Student: What is the target?

Tutor: A protein from a diatom, containing the core domain of the adaptor ClpS.

Student: Here is its sequence: MTLSAGPAVLDKPATKKEEKVDKEAKKESAGAKSKGWAVRLYNDPMNKREFVARCLTEVCGLNDGSAYQVMMAAHQFGRSVIGNYHLEMAELYRDQLTEHGLVVDMVPLDDE

The starting antibody Fv is: VH: QVQLQQSGAELVKPGASVKLSCKASGYTFTDYDMNWVRQRPEQGLEWIGWIPPSINLIQYNEKFKGKATLTTDTSSSTAYMQLSRLTSEDSAVYFCARAGVLGPLNYWGQGTLVTVSA VL: DIVMTQSPATLSVTPGDRVSLSCRASQSVFNLLHWYQQKSHESPRLLIKYATELVSGIPSRFSGSGSGSDFTLSINSVEPEDVGVYYCQNTLTTPYTFGAGTKLELK

Here is the predicted structure of the unmutated complex.
């Protein structure tokens, strides 16, 4: 449950990646893990709200409700978490969202 | 063995400026936000602001705008806070602290005592 | 600004007691509430993040509960080394305000 204003997210990305997603979950559970990463969205007055929500659905695969909640949390509170992902997926989403003009970063989950 | 090593105590006169440092080790500096917190004598904790080293979006508590300026030097893994136009009300211990994803401060420096004395 | 109100200001206890420290936010902060312990002459230490998540390395006698605007830090059997000041902090929106603290002391 990523998503909405405020709550800490559970790892529930809307990504339906076939084998890649399965490998990420297995790595986290099998003890041969890489850290997960939160991809965060920042408020940016240059971007319209509907455009931001659309980027989240098209790039990150969030459903419409989740994309709206993530976008509104960034608008209301300054930043929000899009979702938690393994490194390669987080980098991909960070890069693609940045190419669309969104302000995003990625932060390791606290497991160092 | 995450460590945040802060610079030594400062004794300064009113009107001066001071630049405090916080050197990070044991983790990738650009992966986490750095926060600064003030604790005046016999008082609680006040959040000053944070700086995400990887993007240019520094946030300040409005109370400290114009007083504090946050910067980083990623090549030395060091965060800085400059305090300007010091008065006796600025005498305090100043901490740096690394934040987790949505802000819990999971590692703290040892604090730097700043004393402003006429 | 979100105001974090902690009570009581001071709590005097005997080792072995179960204690609860209250933190109330002036508006909902969901679960973006964190608890810290500061012992005399030390930096604060994170105990609980996101209202209920015990931080690795913190003794299991500590627990957090609550959500929204009403939060509790519990110590189910106080030990002498738990003396110190406990702070809650919101990280929903800036400024990331702390409560005034609850001082835990031995009788």
């Amino acid at each position: 449950m990523t998503l909405s204003a405020g709550p800490a997210v559970l790892d529930k990305p809307a990504t339906k990646k076939e084998e890649k997603v399965d490998k990420e979950a297995k790595k986290e559970s099998a003890g041969a893990k890489s850290k997960g990463w939160a991809v965060r969205l920042y408020n940016d007055p240059m971007n319209k709200r509907e455009f931001v929500a659309r980027c989240l659905t098209e790039v990150c695969g969030l459903n419409d409700g989740s994309a709206y909640q993530v976008m509104m949390a960034a608008h209301q509170f300054g930043r929000s978490v899009i979702g938690n992902y393994h490194l390669e997926m987080a980098e991909l989403y960070r890069d693609q969202l940045t190419e669309h003009g969104l302000v995003v970063d990625m932060v390791p989950l606290d497991d160092e | 063995q995450v460590q945040l090593q802060q610079s030594g105590a400062e004794l300064v006169k009113p009107g001066a400026s001071v630049k405090l440092s916080c050197k990070a080790s044991g983790y990738t500096f650009t992966d986490y936000d750095m926060n600064w917190v003030r604790q005046r004598p016999e008082q609680g904790l006040e959040w000053i602001g944070w700086i995400p080293p990887s993007i240019n979006l520094i946030q300040y508590n409005e109370k400290f705008k114009g007083k504090a300026t946050l910067t980083t030097d990623t090549s030395s893994s060091t965060a800085y806070m400059q305090l300007s136009r010091l008065t006796s009300e600025d005498s305090a211990v100043y901490f740096c602290a690394r934040a987790g994803v949505l802000g819990p401060l999971n590692y703290w420096g040892q604090g730097t005592l700043v004393t402003v004395s006429a | 600004d979100i105001v974090m109100t902690q009570s009581p200001a001071t709590l005097s206890v005997t080792p072995g007691d179960r204690v609860s420290l209250s933190c109330r936010a002036s508006q909902s902060v969901f679960n973006l509430l964190h608890w810290y312990q500061q012992k005399s002459h030390e930096s604060p230490r994170l105990l609980i993040k996101y209202a209920t998540e015990l931080v690795s390395g913190i003794p299991s006698r500590f627990s957090g509960s609550g959500s929204g605007s009403d939060f509790t830090l519990s110590i189910n059997s106080v030990e002498p080394e738990d003396v110190g000041v406990y702070y809650c902090q919101n990280t929903l929106t800036t400024p990331y305000t702390f409560g005034a603290g609850t001082k835990l002391e031995l009788k």

Where is the site?

Tutor: Numbering sequentially along each chain, it covers target strands bearing R40, Y42, R79 and V107, the helix residue F77, a loop from A5 to A8, and the acidic tail from D110 to E112. Binder residues are called heavy or light. Structures and outcomes alike are computed, with no experiment to confirm them.

Student: Light T93, in CDR-L3, rests against target F77. Is there any predicted benefit from T to I at position 93?

Tutor: Yes, a predicted benefit, and this mutant becomes the running best. Isoleucine keeps that contact, and probably suits the aromatic ring better because it has no polar hydroxyl.

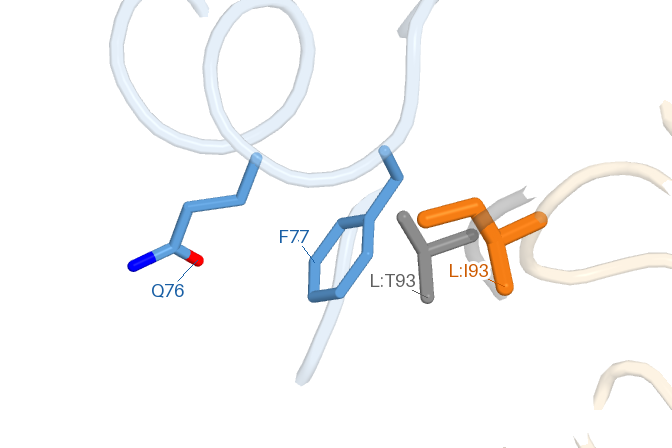
Light T to I at position 93 beside target Q76 and F77, with the old side chain gray, the new one orange and target residues blue. Here and below, any dashes link polar atoms that lie close in one sampled model; the text counts only contacts that most of the models share.

Student: Heavy S54, in CDR-H2, only grazes target D105. Does S to Y at position 54 help or hurt?

Tutor: It hurts, by the prediction. Tyrosine finds no lasting partner, the binder shifts, and hydrogen bonds to target D110 and E112 disappear. The ring may add bulk where it has no use.

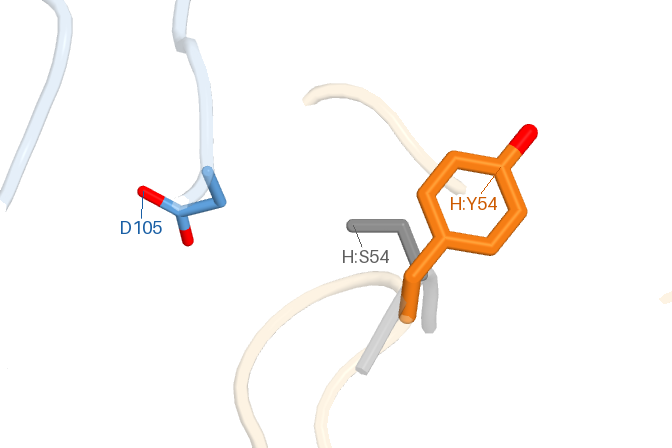
Heavy S to Y at position 54, with target D105.

Student: Light F30, in CDR-L1, lies against target A5, G6 and F77. If I introduce F to Y at position 30, does predicted binding go down?

Tutor: No, it holds steady, so the running best stays. Tyrosine keeps those contacts and adds target P7, while heavy Y107 loses its hydrogen bond to target E112. The similar ring seems to do the same job.

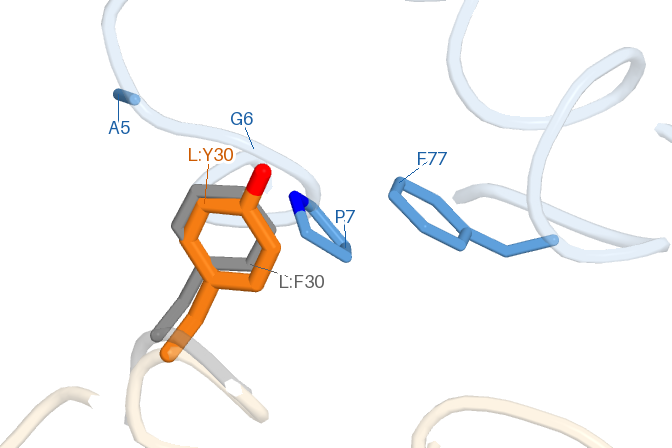
Light F to Y at position 30, with target A5, G6, P7 and F77.

Student: Nearby, light L32 touches target A8. Should L to I at position 32 be avoided?

Tutor: Not necessarily; it is predicted to be neutral and isn't kept. The pose shifts and isoleucine meets target A5 instead, apparently trading one small nonpolar contact for another.

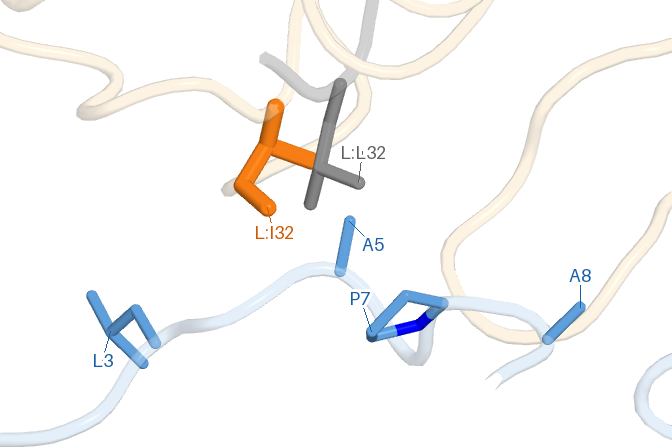
Light L to I at position 32, with target L3, A5, P7 and A8.

Student: Back at light F30, against target A5, G6 and F77, is there any benefit from F to W at position 30?

Tutor: None. It's a predicted liability. Tryptophan keeps F77 but loses A5 and G6. Its double ring probably fits this loop less well than the single ring of phenylalanine or tyrosine.

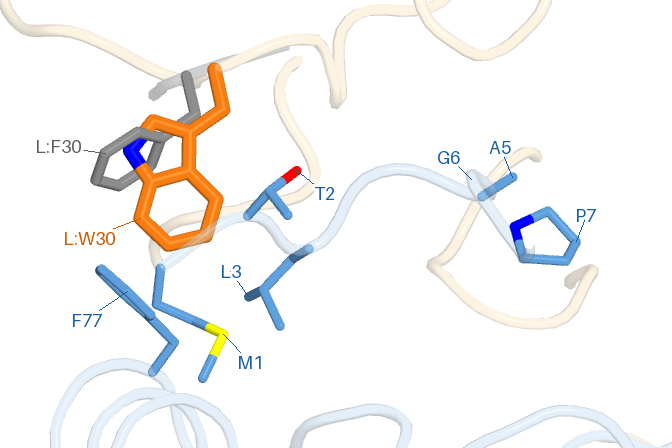
Light F to W at position 30, with target A5, G6, P7 and F77 among the residues drawn.

Student: Light I93 sits on target F77. Does I to G at position 93 help or hurt?

Tutor: It hurts modelled binding. Glycine hardly reaches F77, and light F30 loses that ring too. Taken with the threonine result, this suggests that F77 favors a substantial nonpolar neighbor.

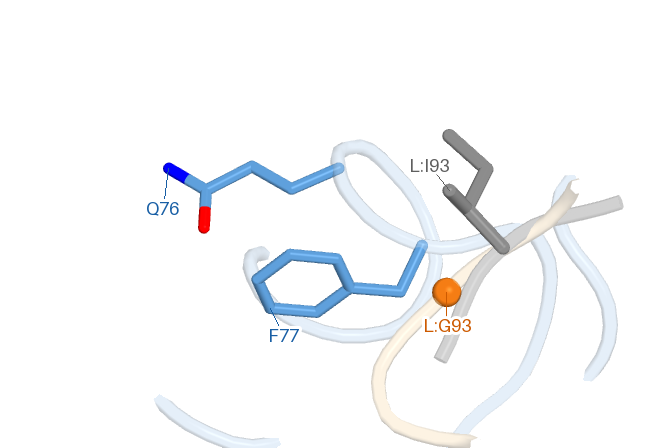
Light I to G at position 93, with target Q76 and F77.

Student: Heavy G103, in CDR-H3, just brushes target R79. If I introduce G to R at position 103, does binding go down?

Tutor: Yes, predicted binding drops sharply. The mutant has no reliable placement, so its contacts can't be read. Arginine might crowd the interface, repel R79, or disturb a loop shape that needs glycine.

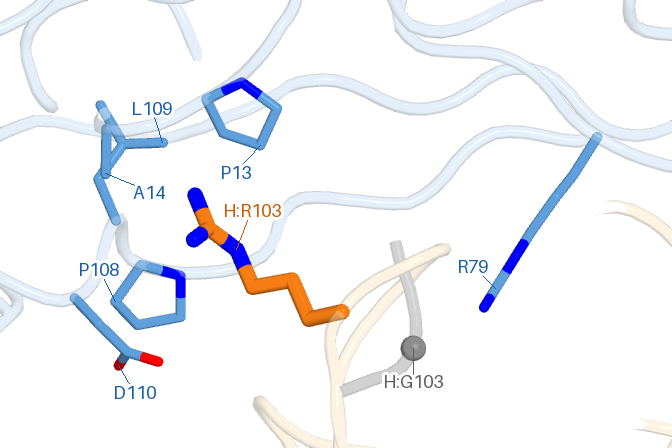
Heavy G to R at position 103, laid onto the earlier design's pose, with target R79 and P108 to D110 among the residues drawn.

Student: Heavy Y107, also in CDR-H3, hydrogen-bonds to target E112. Should Y to D at position 107 be avoided?

Tutor: Yes, computed binding falls steeply. Aspartate makes no stable contact, and heavy N106 loses its hydrogen bond to target D110, although light K49 gains a salt bridge to target D111. Milder mutants also lose the E112 bond, so the likelier problem is a negative charge beside an acidic tail, or the missing ring.

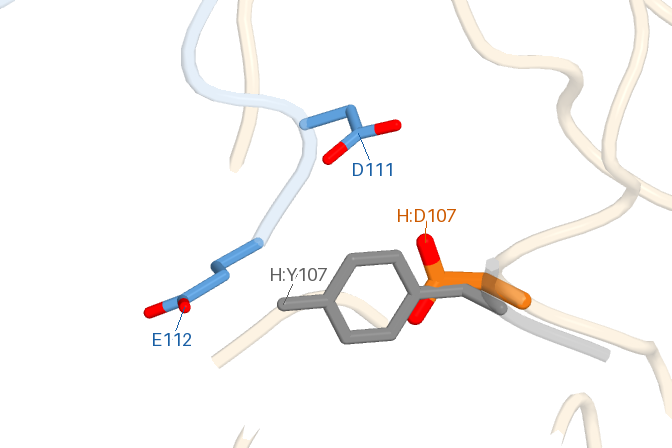
Heavy Y to D at position 107, with target D111 and E112.

Student: Light K49, a framework residue, is only marginally in touch with target D110 and E112 in the running best. Any benefit from K to I at position 49?

Tutor: None. It's a severe liability in the prediction. Isoleucine holds no target contact and the pose shifts, separating heavy Y32 from target V107 and heavy L102 from target V81. Lysine's positive charge probably complements the tail even without close contact.

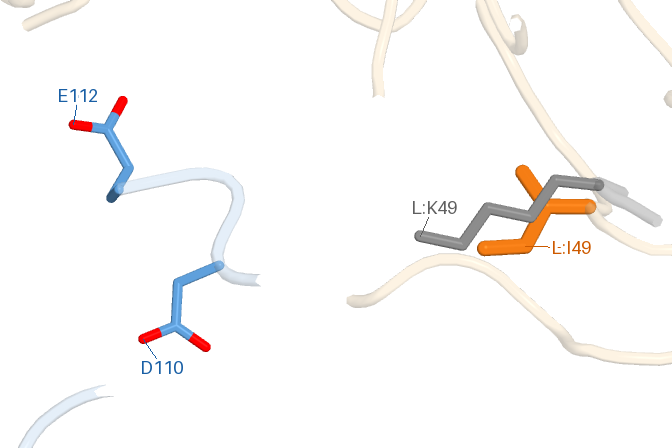
Light K to I at position 49, with target D110 and E112.

Student: Heavy P52, in CDR-H2, scarcely meets target Y42. Does P to V at position 52 help or hurt?

Tutor: It helps predicted binding, and joins light I93 in the new running best. Valine settles against Y42. The pose shifts, heavy V101 trades target L109 for V107, and hydrogen bonds to target D110 and E112 are lost. Better nonpolar packing on the ring, or a freer backbone, may outweigh those losses.

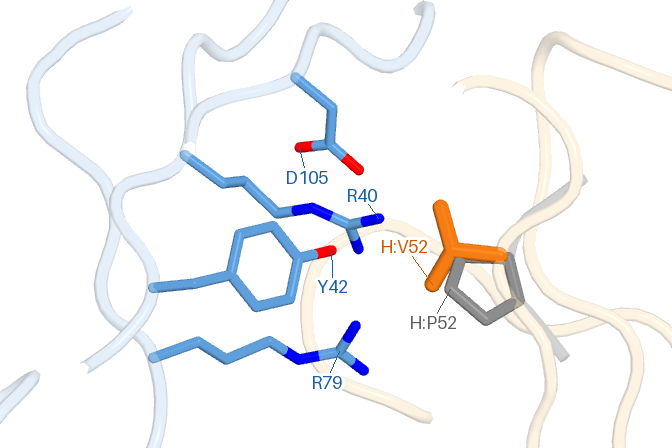
Heavy P to V at position 52, with target R40, Y42, R79 and D105.

Student: Heavy L57, in the same loop, leans on target Y42. If I introduce L to K at position 57, does binding go down?

Tutor: No, it is expected to hold steady, and leucine stays. The pose shifts and light F30 leaves target F77, but lysine still lies against Y42. Its hydrocarbon stem presumably stands in for leucine.

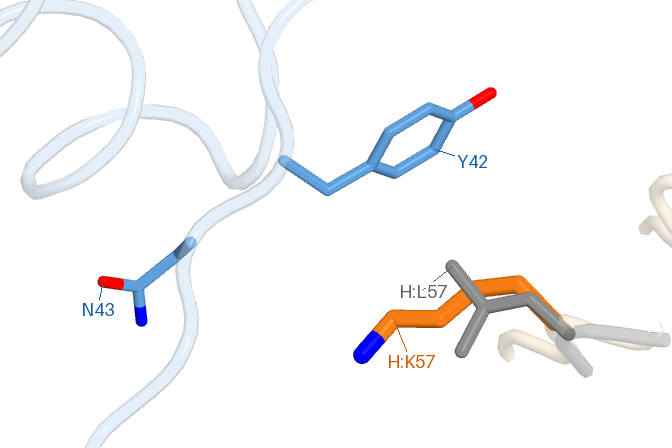
Heavy L to K at position 57, with target Y42 and N43.

Student: Light L32 now has no consistent target contact. Should L to Y at position 32 be avoided?

Tutor: Yes, modelled binding drops. Tyrosine does reach target P7, so the contacts don't explain the loss. Since isoleucine is tolerated, the ring may be too bulky here.

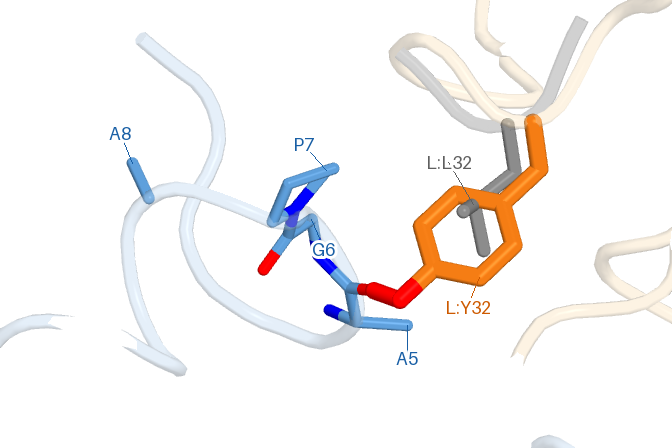
Light L to Y at position 32, with target A5, G6, P7 and A8.

Student: Heavy Y32, in CDR-H1, touches target V107, P108 and D111, and hydrogen-bonds to D111. Any benefit from Y to R at position 32?

Tutor: Yes, a predicted benefit, and it is carried into the running best. Arginine stays against P108 and hydrogen-bonds to the backbone of target P108 and D110. Heavy R98 and Y107 gain hydrogen bonds to D111, and heavy N106 meets target E112, though heavy W50 leaves target R79. A long, positive hydrogen-bond donor plausibly helps hold the acidic tail in place.

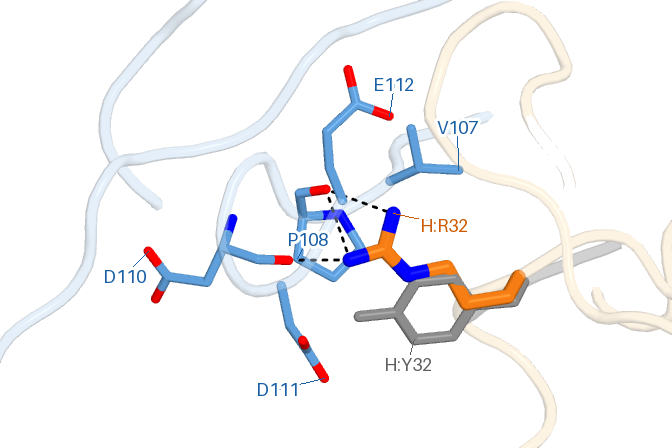
Heavy Y to R at position 32, with target V107, P108, D110, D111 and E112.

Student: Light L92, in CDR-L3, contacts target P7 and F77. Does L to I at position 92 help or hurt?

Tutor: Neither, in the prediction, so leucine remains. Isoleucine loses P7 but keeps F77, which may be the more important partner.

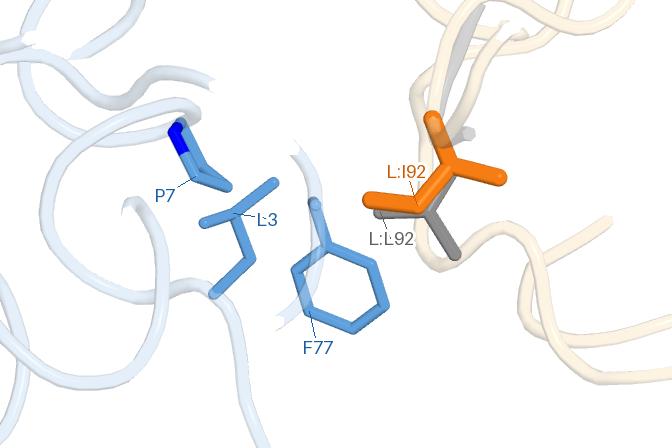
Light L to I at position 92, with target L3, P7 and F77.

Student: Heavy V101, in CDR-H3, nestles against target A38, V107 and E112, and its backbone hydrogen-bonds to target R40 and E112. If I introduce V to A at position 101, does binding go down?

Tutor: Yes, computed binding drops. Alanine keeps the backbone bonds but loses the packing, which suggests that valine's branched side chain contributes by filling this space.

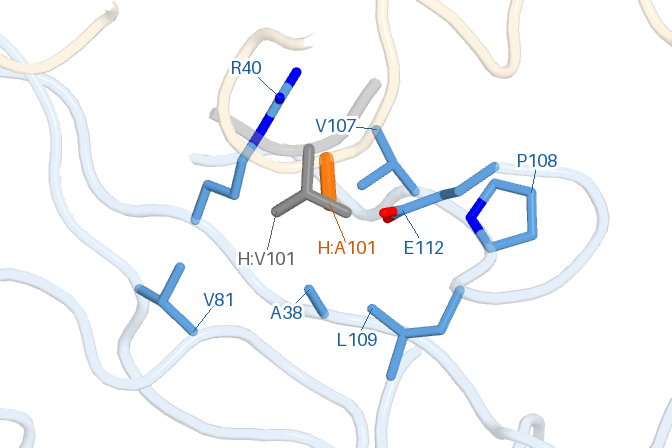
Heavy V to A at position 101, with target A38, R40, V107 and E112 among the residues drawn.

Student: Which design is best overall?

Tutor: The one with light T to I at position 93, heavy P to V at position 52 and heavy Y to R at position 32. It is predicted to bind far better than the start, with a confidently modelled interface.

Its sequence is: VH: QVQLQQSGAELVKPGASVKLSCKASGYTFTDRDMNWVRQRPEQGLEWIGWIVPSINLIQYNEKFKGKATLTTDTSSSTAYMQLSRLTSEDSAVYFCARAGVLGPLNYWGQGTLVTVSA VL: DIVMTQSPATLSVTPGDRVSLSCRASQSVFNLLHWYQQKSHESPRLLIKYATELVSGIPSRFSGSGSGSDFTLSINSVEPEDVGVYYCQNTLITPYTFGAGTKLELK

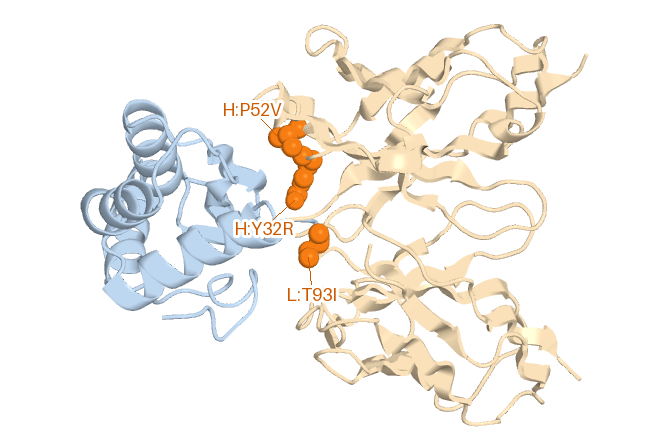
The whole final complex, with the target pale blue, the binder pale orange and side chains that differ from the start as orange spheres.

Student: So what does this target want from a binder?

Tutor: The predictions favor nonpolar packing on its exposed rings. Target F77 takes isoleucine at light 93, leucine or isoleucine at light 92, and a single aromatic ring at light 30, which also covers the target loop. Target Y42 is met by heavy W50, I55 and L57, and valine is favored over proline at heavy 52. Between them, heavy V101 fills the space by target A38 and V107, while heavy D33, though untested, forms salt bridges with target R40 and R79.

For the acidic tail, they favor positive charges and hydrogen-bond donors: heavy R32, R98 and Y107, and light K49.

They weigh most heavily against aspartate at heavy 107, isoleucine at light 49 and arginine at heavy 103. They also disfavor shrinking light 93 or heavy 101, tryptophan at light 30, and tyrosine at light 32 or heavy 54.